User: A lysine on one of the target's helices offers both a charged tip and a long, greasy stem. What does a binder need to fit around it? The target is a 7,8-dihydroneopterin aldolase from Chloroflexota, and the binder is a 74-residue minibinder.

Target: MDKILIKNMRVNAIVGVYDYERTTPQNILINITLHTDTRRAAESDDLIDCINYDALSQKVRAHVKSAERFTVEALAEDIASLCLGESGVKKVRVRVEKPDALDFVDSVGVEIKRP

Starting binder: DREVRRLRKEQQKSSARENKYLRQAKAAKSKKARKRALKLAQAELKYFLKVFKKFMKARDRARARERGEPPPSQ

Backbone model:
Amino acid sequence: MDKILIKNMRVNAIVGVYDYERTTPQNILINITLHTDTRRAAESDDLIDCINYDALSQKVRAHVKSAERFTVEALAEDIASLCLGESGVKKVRVRVEKPDALDFVDSVGVEIKRP
Amino acid sequence: DREVRRLRKEQQKSSARENKYLRQAKAAKSKKARKRALKLAQAELKYFLKVFKKFMKARDRARARERGEPPPSQ
Repeated sequence: MDKILIKNMRVNAIVGVYDYERTTPQNILINITLHTDTRRAAESDDLIDCINYDALSQKVRAHVKSAERFTVEALAEDIASLCLGESGVKKVRVRVEKPDALDFVDSVGVEIKRP
Repeated sequence: DREVRRLRKEQQKSSARENKYLRQAKAAKSKKARKRALKLAQAELKYFLKVFKKFMKARDRARARERGEPPPSQ
């Protein structure tokens, strides 16, 4: 199954359970792989047959900025659900990271596949 | 769950309408027509997110019922 990549989306947002996390936005790093069949879009060269990853990225960014989730797991689930709401998306892999959470670790986060 | 499936379908319809308006913007012959089409596409994006919020609530309620738990707080 073909893959569409949305790589290294950076969103400054509220995520986490600690008091300082509830009031101070942090950088959230998001990576999305959409599993779909791209043959129809390749054949037609028509935007209507393509996954609109620009619009999807805007939807994801807007949700992440407003959701204020307590866990990266819940946020990743939300993003996966957003992606599956787009016509033509069959499966999605979503990784959500807090690269600034621990100064002795490059990044912490979760990666999920849905369905 | 019927409500979850209904809201999923509504999301997909909104996504399709957004794509239609973006196609109109690409084909537009004037800056005015392009701007109007982009405005309509943006409205569908906002509507999609509104429906998605309802979808999350319906999904959470359905999952709680499946586990025999009380409904989550709204």

Reply: That lysine is target K59, and the binder starts with two helices lying against the surface around it. All structures and binding effects here come from calculation, not experiment. Swaps always name binder residues. Each trial is compared with the reference, the best design so far, and its swaps carry forward only if it wins.

User: What about Q11T+K20F, in the first helix? Q11 rests on target G85, and K20 grazes target I48.

Reply: The pair is predicted to bind worse, with no reliable placement on the target. Threonine is shorter and less suited to helices, so it may cover G85 poorly.

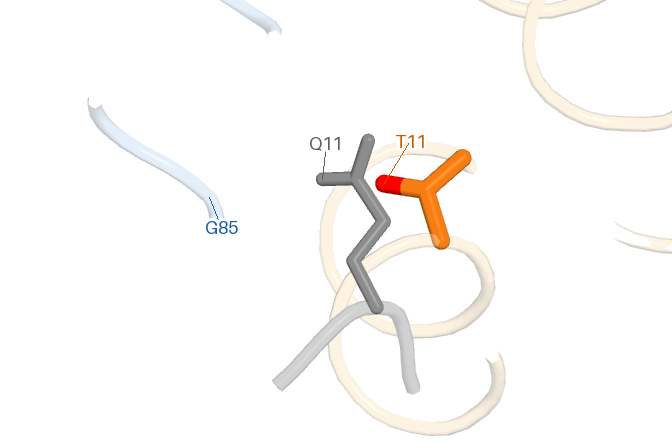
Q11T beside target G85, with the old side chain gray, the new one orange and target residues blue. In every panel, a dashed line is a polar contact in that particular model; the description keeps to bonds found in a majority of the models.

User: And E18R+N19L+R23K+F52Y? E18 and R23 form salt bridges with target K59 and D46, N19 hydrogen-bonds to target N52, and F52, in the second helix, lies against target H63, D78, S81 and L82.

Reply: The modelled interface deteriorates sharply, and its geometry becomes uncertain. Arginine at 18 may repel K59, and tyrosine may crowd a snug site with its hydroxyl.

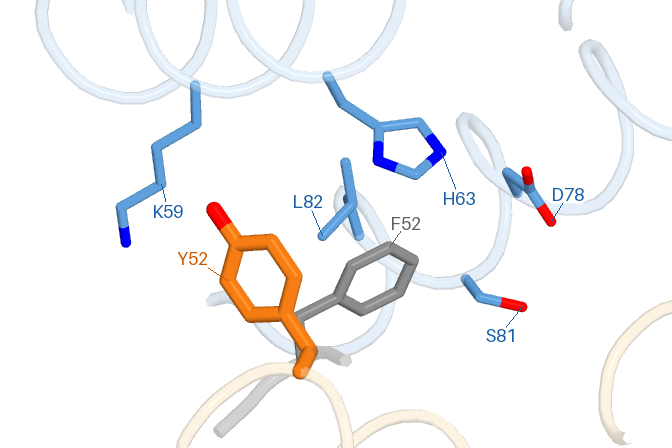
F52Y with target K59, H63, D78, S81 and L82.

User: How does Q42M+F55A+R59K+R63K fare? Q42 and F55 skim target Q58 and S81. R59 pairs with target D78 and hydrogen-bonds to target S81, near target R69, while R63 pairs with target E77.

Reply: The calculation disfavors it and gives no dependable pose. Lysine keeps the charge, but may not reproduce the way R59 spans two partners.

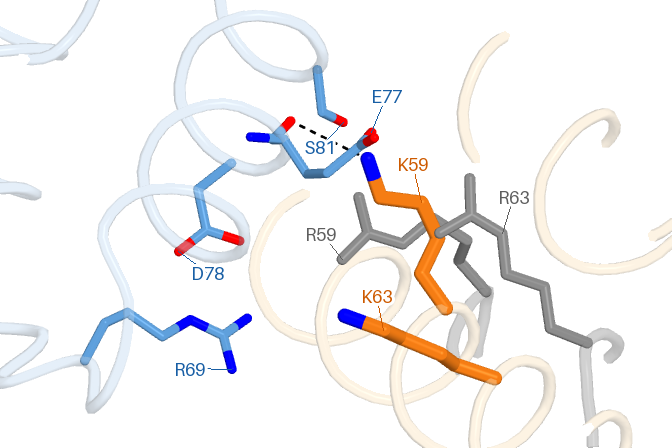
R59K+R63K with target R69, E77, D78 and S81.

User: What of Q12S+R23V+F55N+M56F? Q12 touches target G85, R23 pairs with target D46, F55 brushes target S81, and M56 leans on target H63.

Reply: This is expected to reduce affinity greatly. The docking is unresolved, though a rigid ring at 56 could be too bulky beside H63.

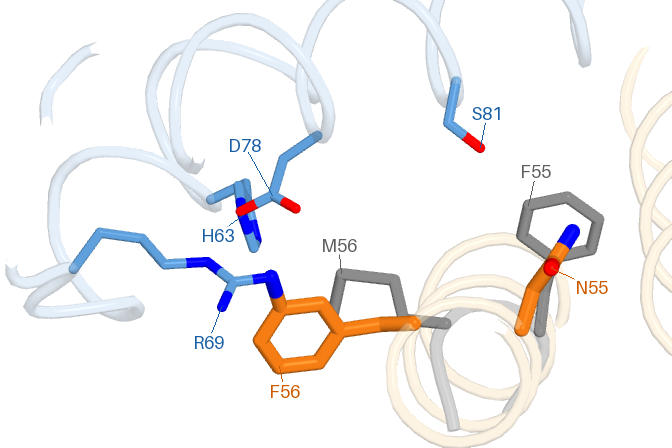
M56F+F55N with target H63, R69, D78 and S81.

User: Consider R8K+S15P. R8 hydrogen-bonds to the backbone of target S81 and contacts target L84 and G85, while S15 hydrogen-bonds to target E86.

Reply: It is computed to be very unfavorable, with no trustworthy complex. Proline removes the hydroxyl and probably distorts the first helix.

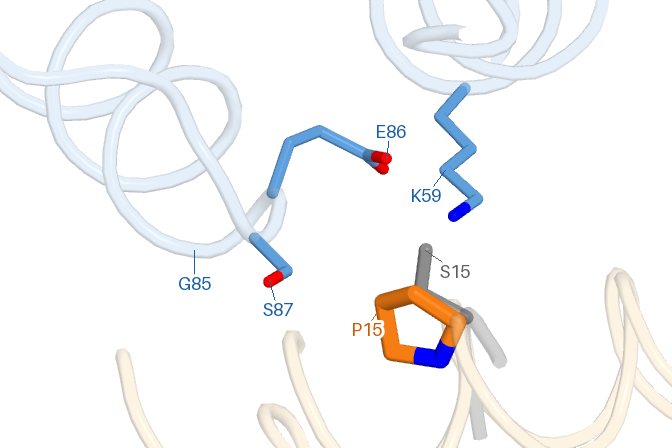
S15P with target K59, G85, E86 and S87.

User: And F52L+M56Y? Both old residues touch target H63, and F52 also covers target D78, S81 and L82.

Reply: The variant is predicted to bind far worse and finds no clear position. Leucine may underfill the space left by the ring, while tyrosine adds bulk at 56.

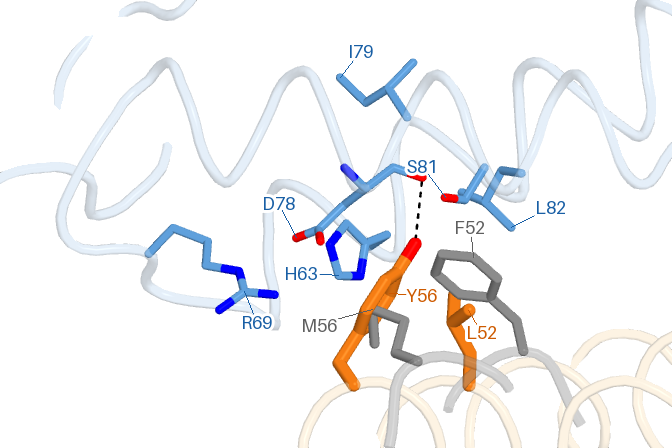
M56Y+F52L with target H63, D78, S81 and L82.

User: What does Y47R+F48D do? Y47 has no lasting target contact, and F48 nestles against target K59, L82 and G85.

Reply: The calculation strongly disfavors it, leaving the pose in doubt. Aspartate might seem a good partner for K59, but burying a charge beside L82 is probably costly.

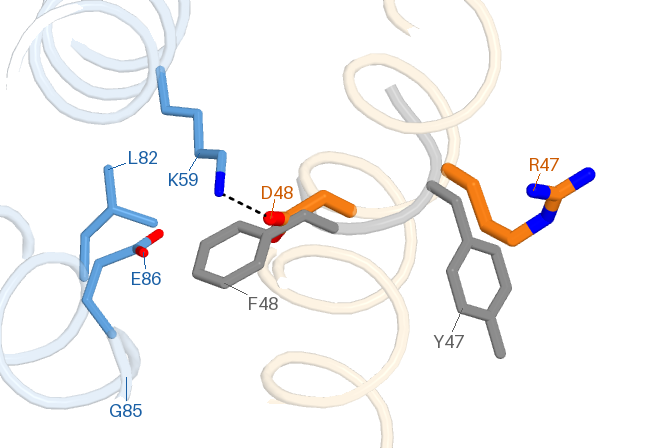
F48D+Y47R with target K59, L82, G85 and E86.

User: How about F52V+M56R, again replacing the ring over target H63, D78, S81 and L82 and the methionine on H63?

Reply: Expected affinity drops steeply, and no convincing arrangement emerges. Valine probably leaves a gap, and arginine may bring unwelcome charge near target R69.

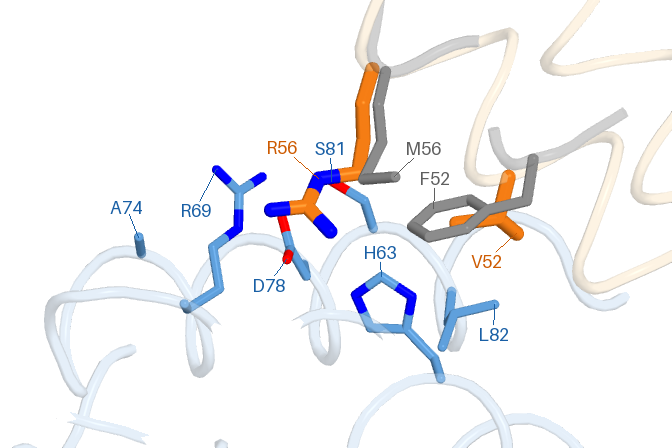
F52V+M56R, laid onto the reference pose, with target H63, R69, D78 and L82.

User: And L22N+K46D? L22 just grazes target L47 and N52, and K46 makes no steady contact.

Reply: The modelled interface improves, so this becomes the reference. N22 only brushes target N52, binder D46 stays clear of the target, and R23 loses its salt bridge to target D46. These contacts do not explain the gain.

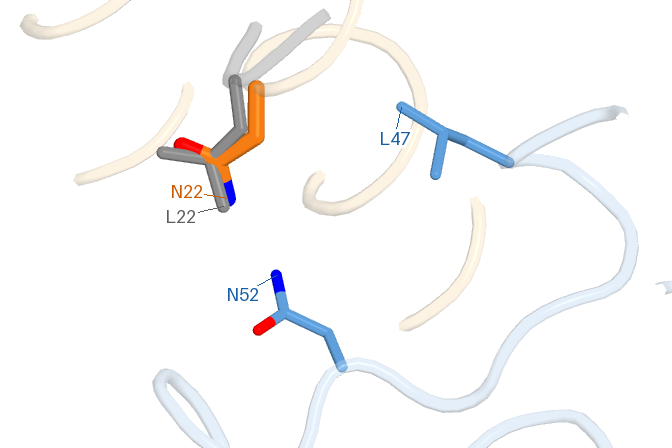
L22N with target L47 and N52.

User: What about S15D+R63K? S15 now hydrogen-bonds to target E86 and the backbone of target S87, and R63 still pairs with target E77.

Reply: It is predicted to bind much worse, without a credible pose. Aspartate beside E86 would put like charges together, a plausible cause.

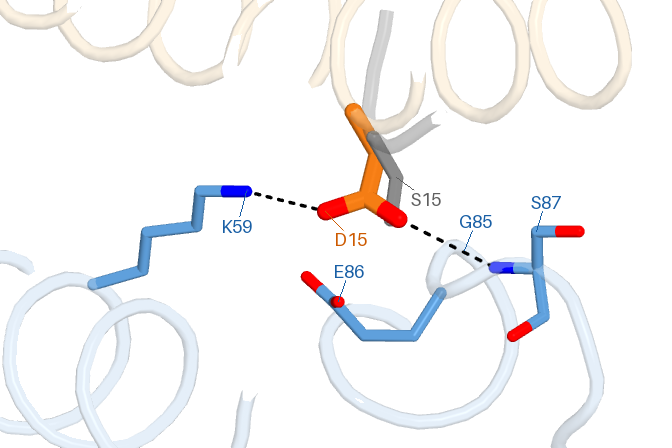
S15D with target K59, G85, E86 and S87.

User: How does Q11W+Q12R fare? Both glutamines lie on target G85, and Q12 also hydrogen-bonds to the backbone at target L84 and G85.

Reply: This is computed to be unfavorable. The binder shifts, W11 spreads over target S81, L82 and G85, and R12 hydrogen-bonds to the G85 backbone. S15 reaches target K59 and L49 meets target A62, but R8 loses its hold on target S81, L84 and G85. The losses may outweigh the gains, though neither swap is tested alone.

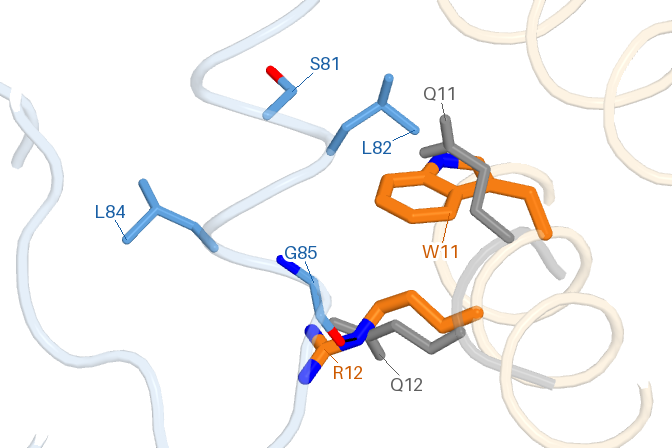
Q12R+Q11W with target S81, L82, L84 and G85, the reference laid onto the variant's pose.

User: And S15I+R23K+L49V+F55L? S15 bonds to target E86 and S87, R23 now rests on target L47 and I48, L49 touches target K59, and F55 skims target S81.

Reply: The modelled interface deteriorates badly, and the placement is unreliable. Isoleucine cannot make serine's side-chain hydrogen bonds, and valine may fall short of K59.

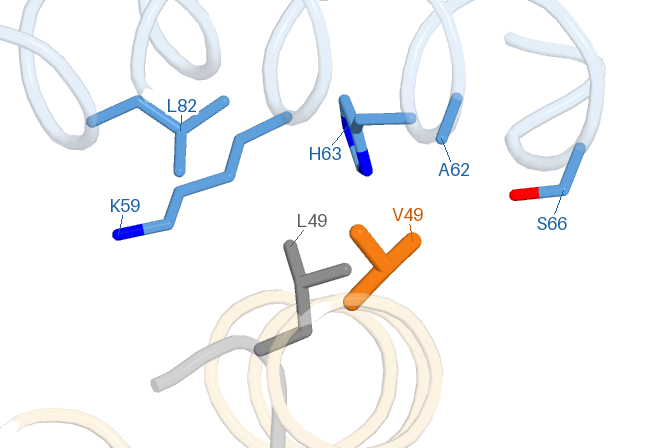
L49V with target K59, A62, H63, S66 and L82.

User: What of R8Y+L45M+L49H+F52M? R8 holds target S81, L84 and G85. Both leucines touch target K59, L45 also touches target Q58, and F52 covers target H63, D78, S81 and L82.

Reply: The set is expected to reduce affinity sharply, and no firm pose results. Changing so much of the second helix's hydrophobic face probably spoils its fit.

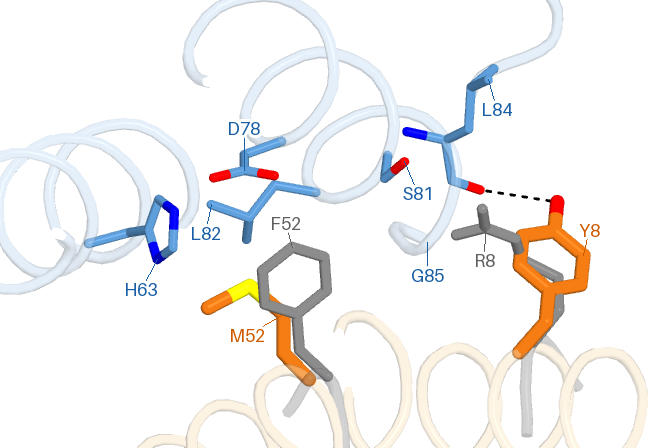
F52M+R8Y with target H63, D78, S81, L82, L84 and G85.

User: Consider E18K+N22I+R23A+L49A. E18 pairs with target K59, N22 brushes target N52, R23 lies on target L47 and I48, and L49 leans on K59.

Reply: It is heavily disfavored by the calculation, with the binding mode undetermined. Lysine at 18 would face another positive charge, and the alanines likely give up packing.

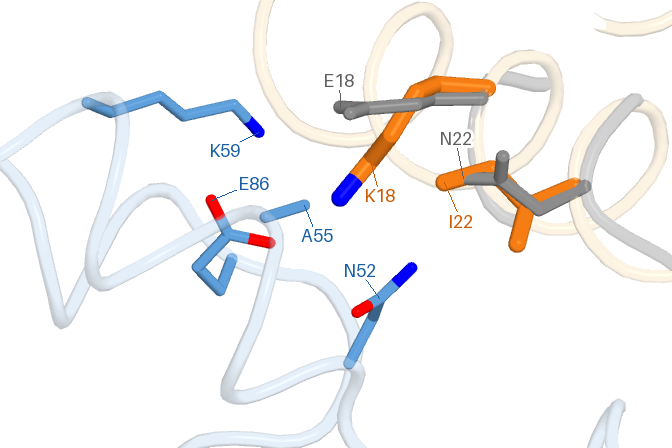
E18K+N22I, laid onto the reference pose, with target N52, A55, K59 and E86.

User: And E18M+N19P+L45H+F52T? E18 pairs with target K59, N19 grazes target C50 and N52, L45 contacts target Q58 and K59, and F52 sits on target H63, D78, S81 and L82.

Reply: This is predicted to bind far worse and cannot be positioned with confidence. A mid-helix proline and two polar replacements in the hydrophobic face could each be responsible, so it says little about methionine at 18.

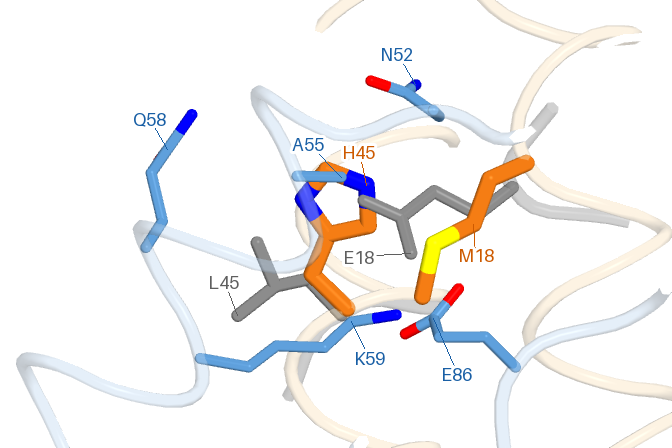
L45H+E18M, laid onto the reference pose, with target A55, Q58 and K59.

User: How about S15A+N19D? S15 hydrogen-bonds to target E86 and S87, while N19 lightly touches target C50 and N52.

Reply: The pair is expected to reduce affinity. D19 hydrogen-bonds to target N52 and M56 reaches target D78, but A15 merely grazes target K59. Contacts from R8, Q11 and Q12 to target L84 and G85 thin out, suggesting that the serine hydroxyl helps seat this helix.

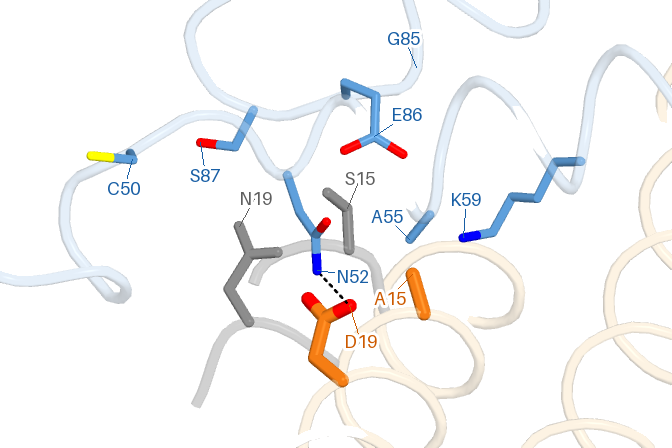
S15A+N19D with target N52, K59, E86 and S87.

User: What does Q11W+A27E+A41M+M56T do? Q11 rests on target G85, M56 touches target H63, and neither alanine has a steady contact.

Reply: The modelled interface improves greatly, making this the reference. The binder shifts, W11 covers target S81, L82 and G85, and T56 settles against target D78. E27 and M41 just reach target L47 and Q58. S15 and N19 hydrogen-bond to target K59, while R8 lets go of target S81, L84 and G85.

Tryptophan makes the same contacts in the losing Q11W+Q12R trial, so its company seems to matter. A small side chain at 56 may let the helices seat more closely, but no single swap can be credited.

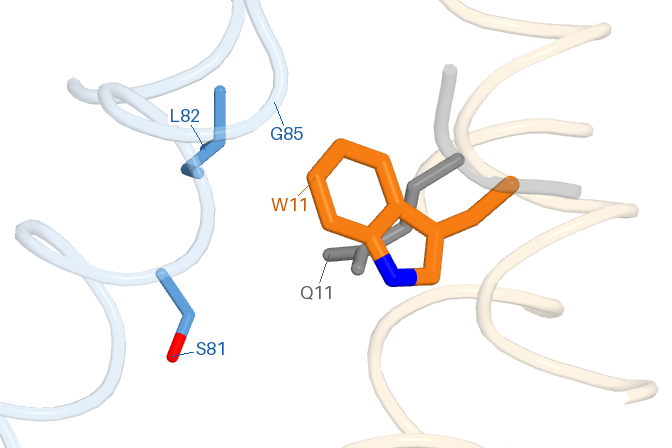
Q11W with target S81, L82 and G85, the previous reference laid onto the variant's pose.

User: And E18I+R63W? The old residues form salt bridges with target K59 and E77, respectively.

Reply: This is computed to be favorable, and both swaps are kept. I18 packs against K59 and W63 against E77. S15 trades its packing on K59 for a backbone hydrogen bond, and M41 settles onto target Q58. Exposed salt bridges often contribute little, so covering the carbon stems of these charged residues may be worth more.

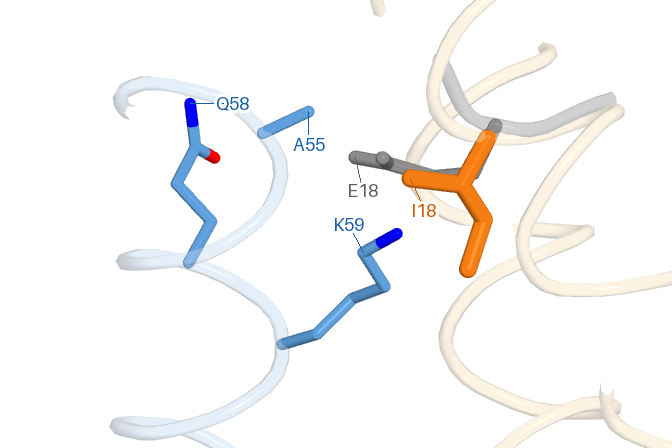
E18I with target A55, Q58 and K59.

User: Which design is best overall?

Reply: The one carrying Q11W+E18I+L22N+A27E+A41M+K46D+M56T+R63W. It has a confidently modelled interface and is predicted to bind far better than the start.

Final binder: DREVRRLRKEWQKSSARINKYNRQAKEAKSKKARKRALKLMQAELDYFLKVFKKFTKARDRAWARERGEPPPSQ

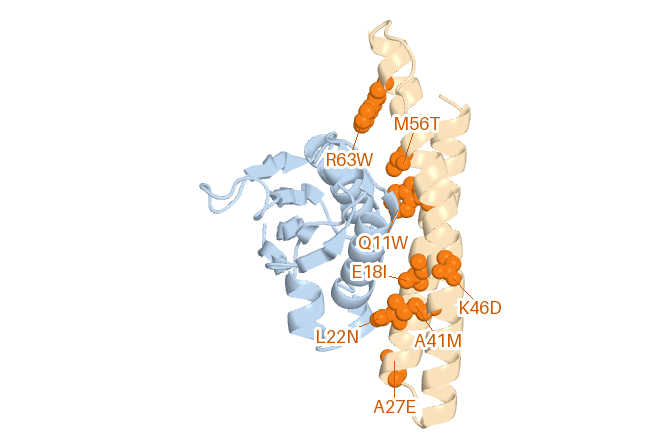
The final complex, with the target pale blue, the binder pale orange and changed side chains as orange spheres.

User: So what does this target want from a binder?

Reply: The predictions favor surrounding target K59 with hydrophobic side chains at binder 18, 45 and 48, plus small hydrogen-bonding partners, S15 and N19. Target A62, H63 and L82 take nonpolar cover from L49, F48, F52 and W11. Every trial replacing F52 loses, though always alongside other swaps.

Around that center, the favored design sets a compact T56 against target D78, R59 between target D78 and S81, and W63 over target E77. Binder D60 pairs with target R69, and N22 and K26 engage target D54.

The calculations argue against proline in the first helix, positive charge at 18, an acid at 15 or 48, losing the hydroxyl at 15, shrinking 49 or 52, and large side chains at 56. Since every trial combines swaps, these preferences remain inferences.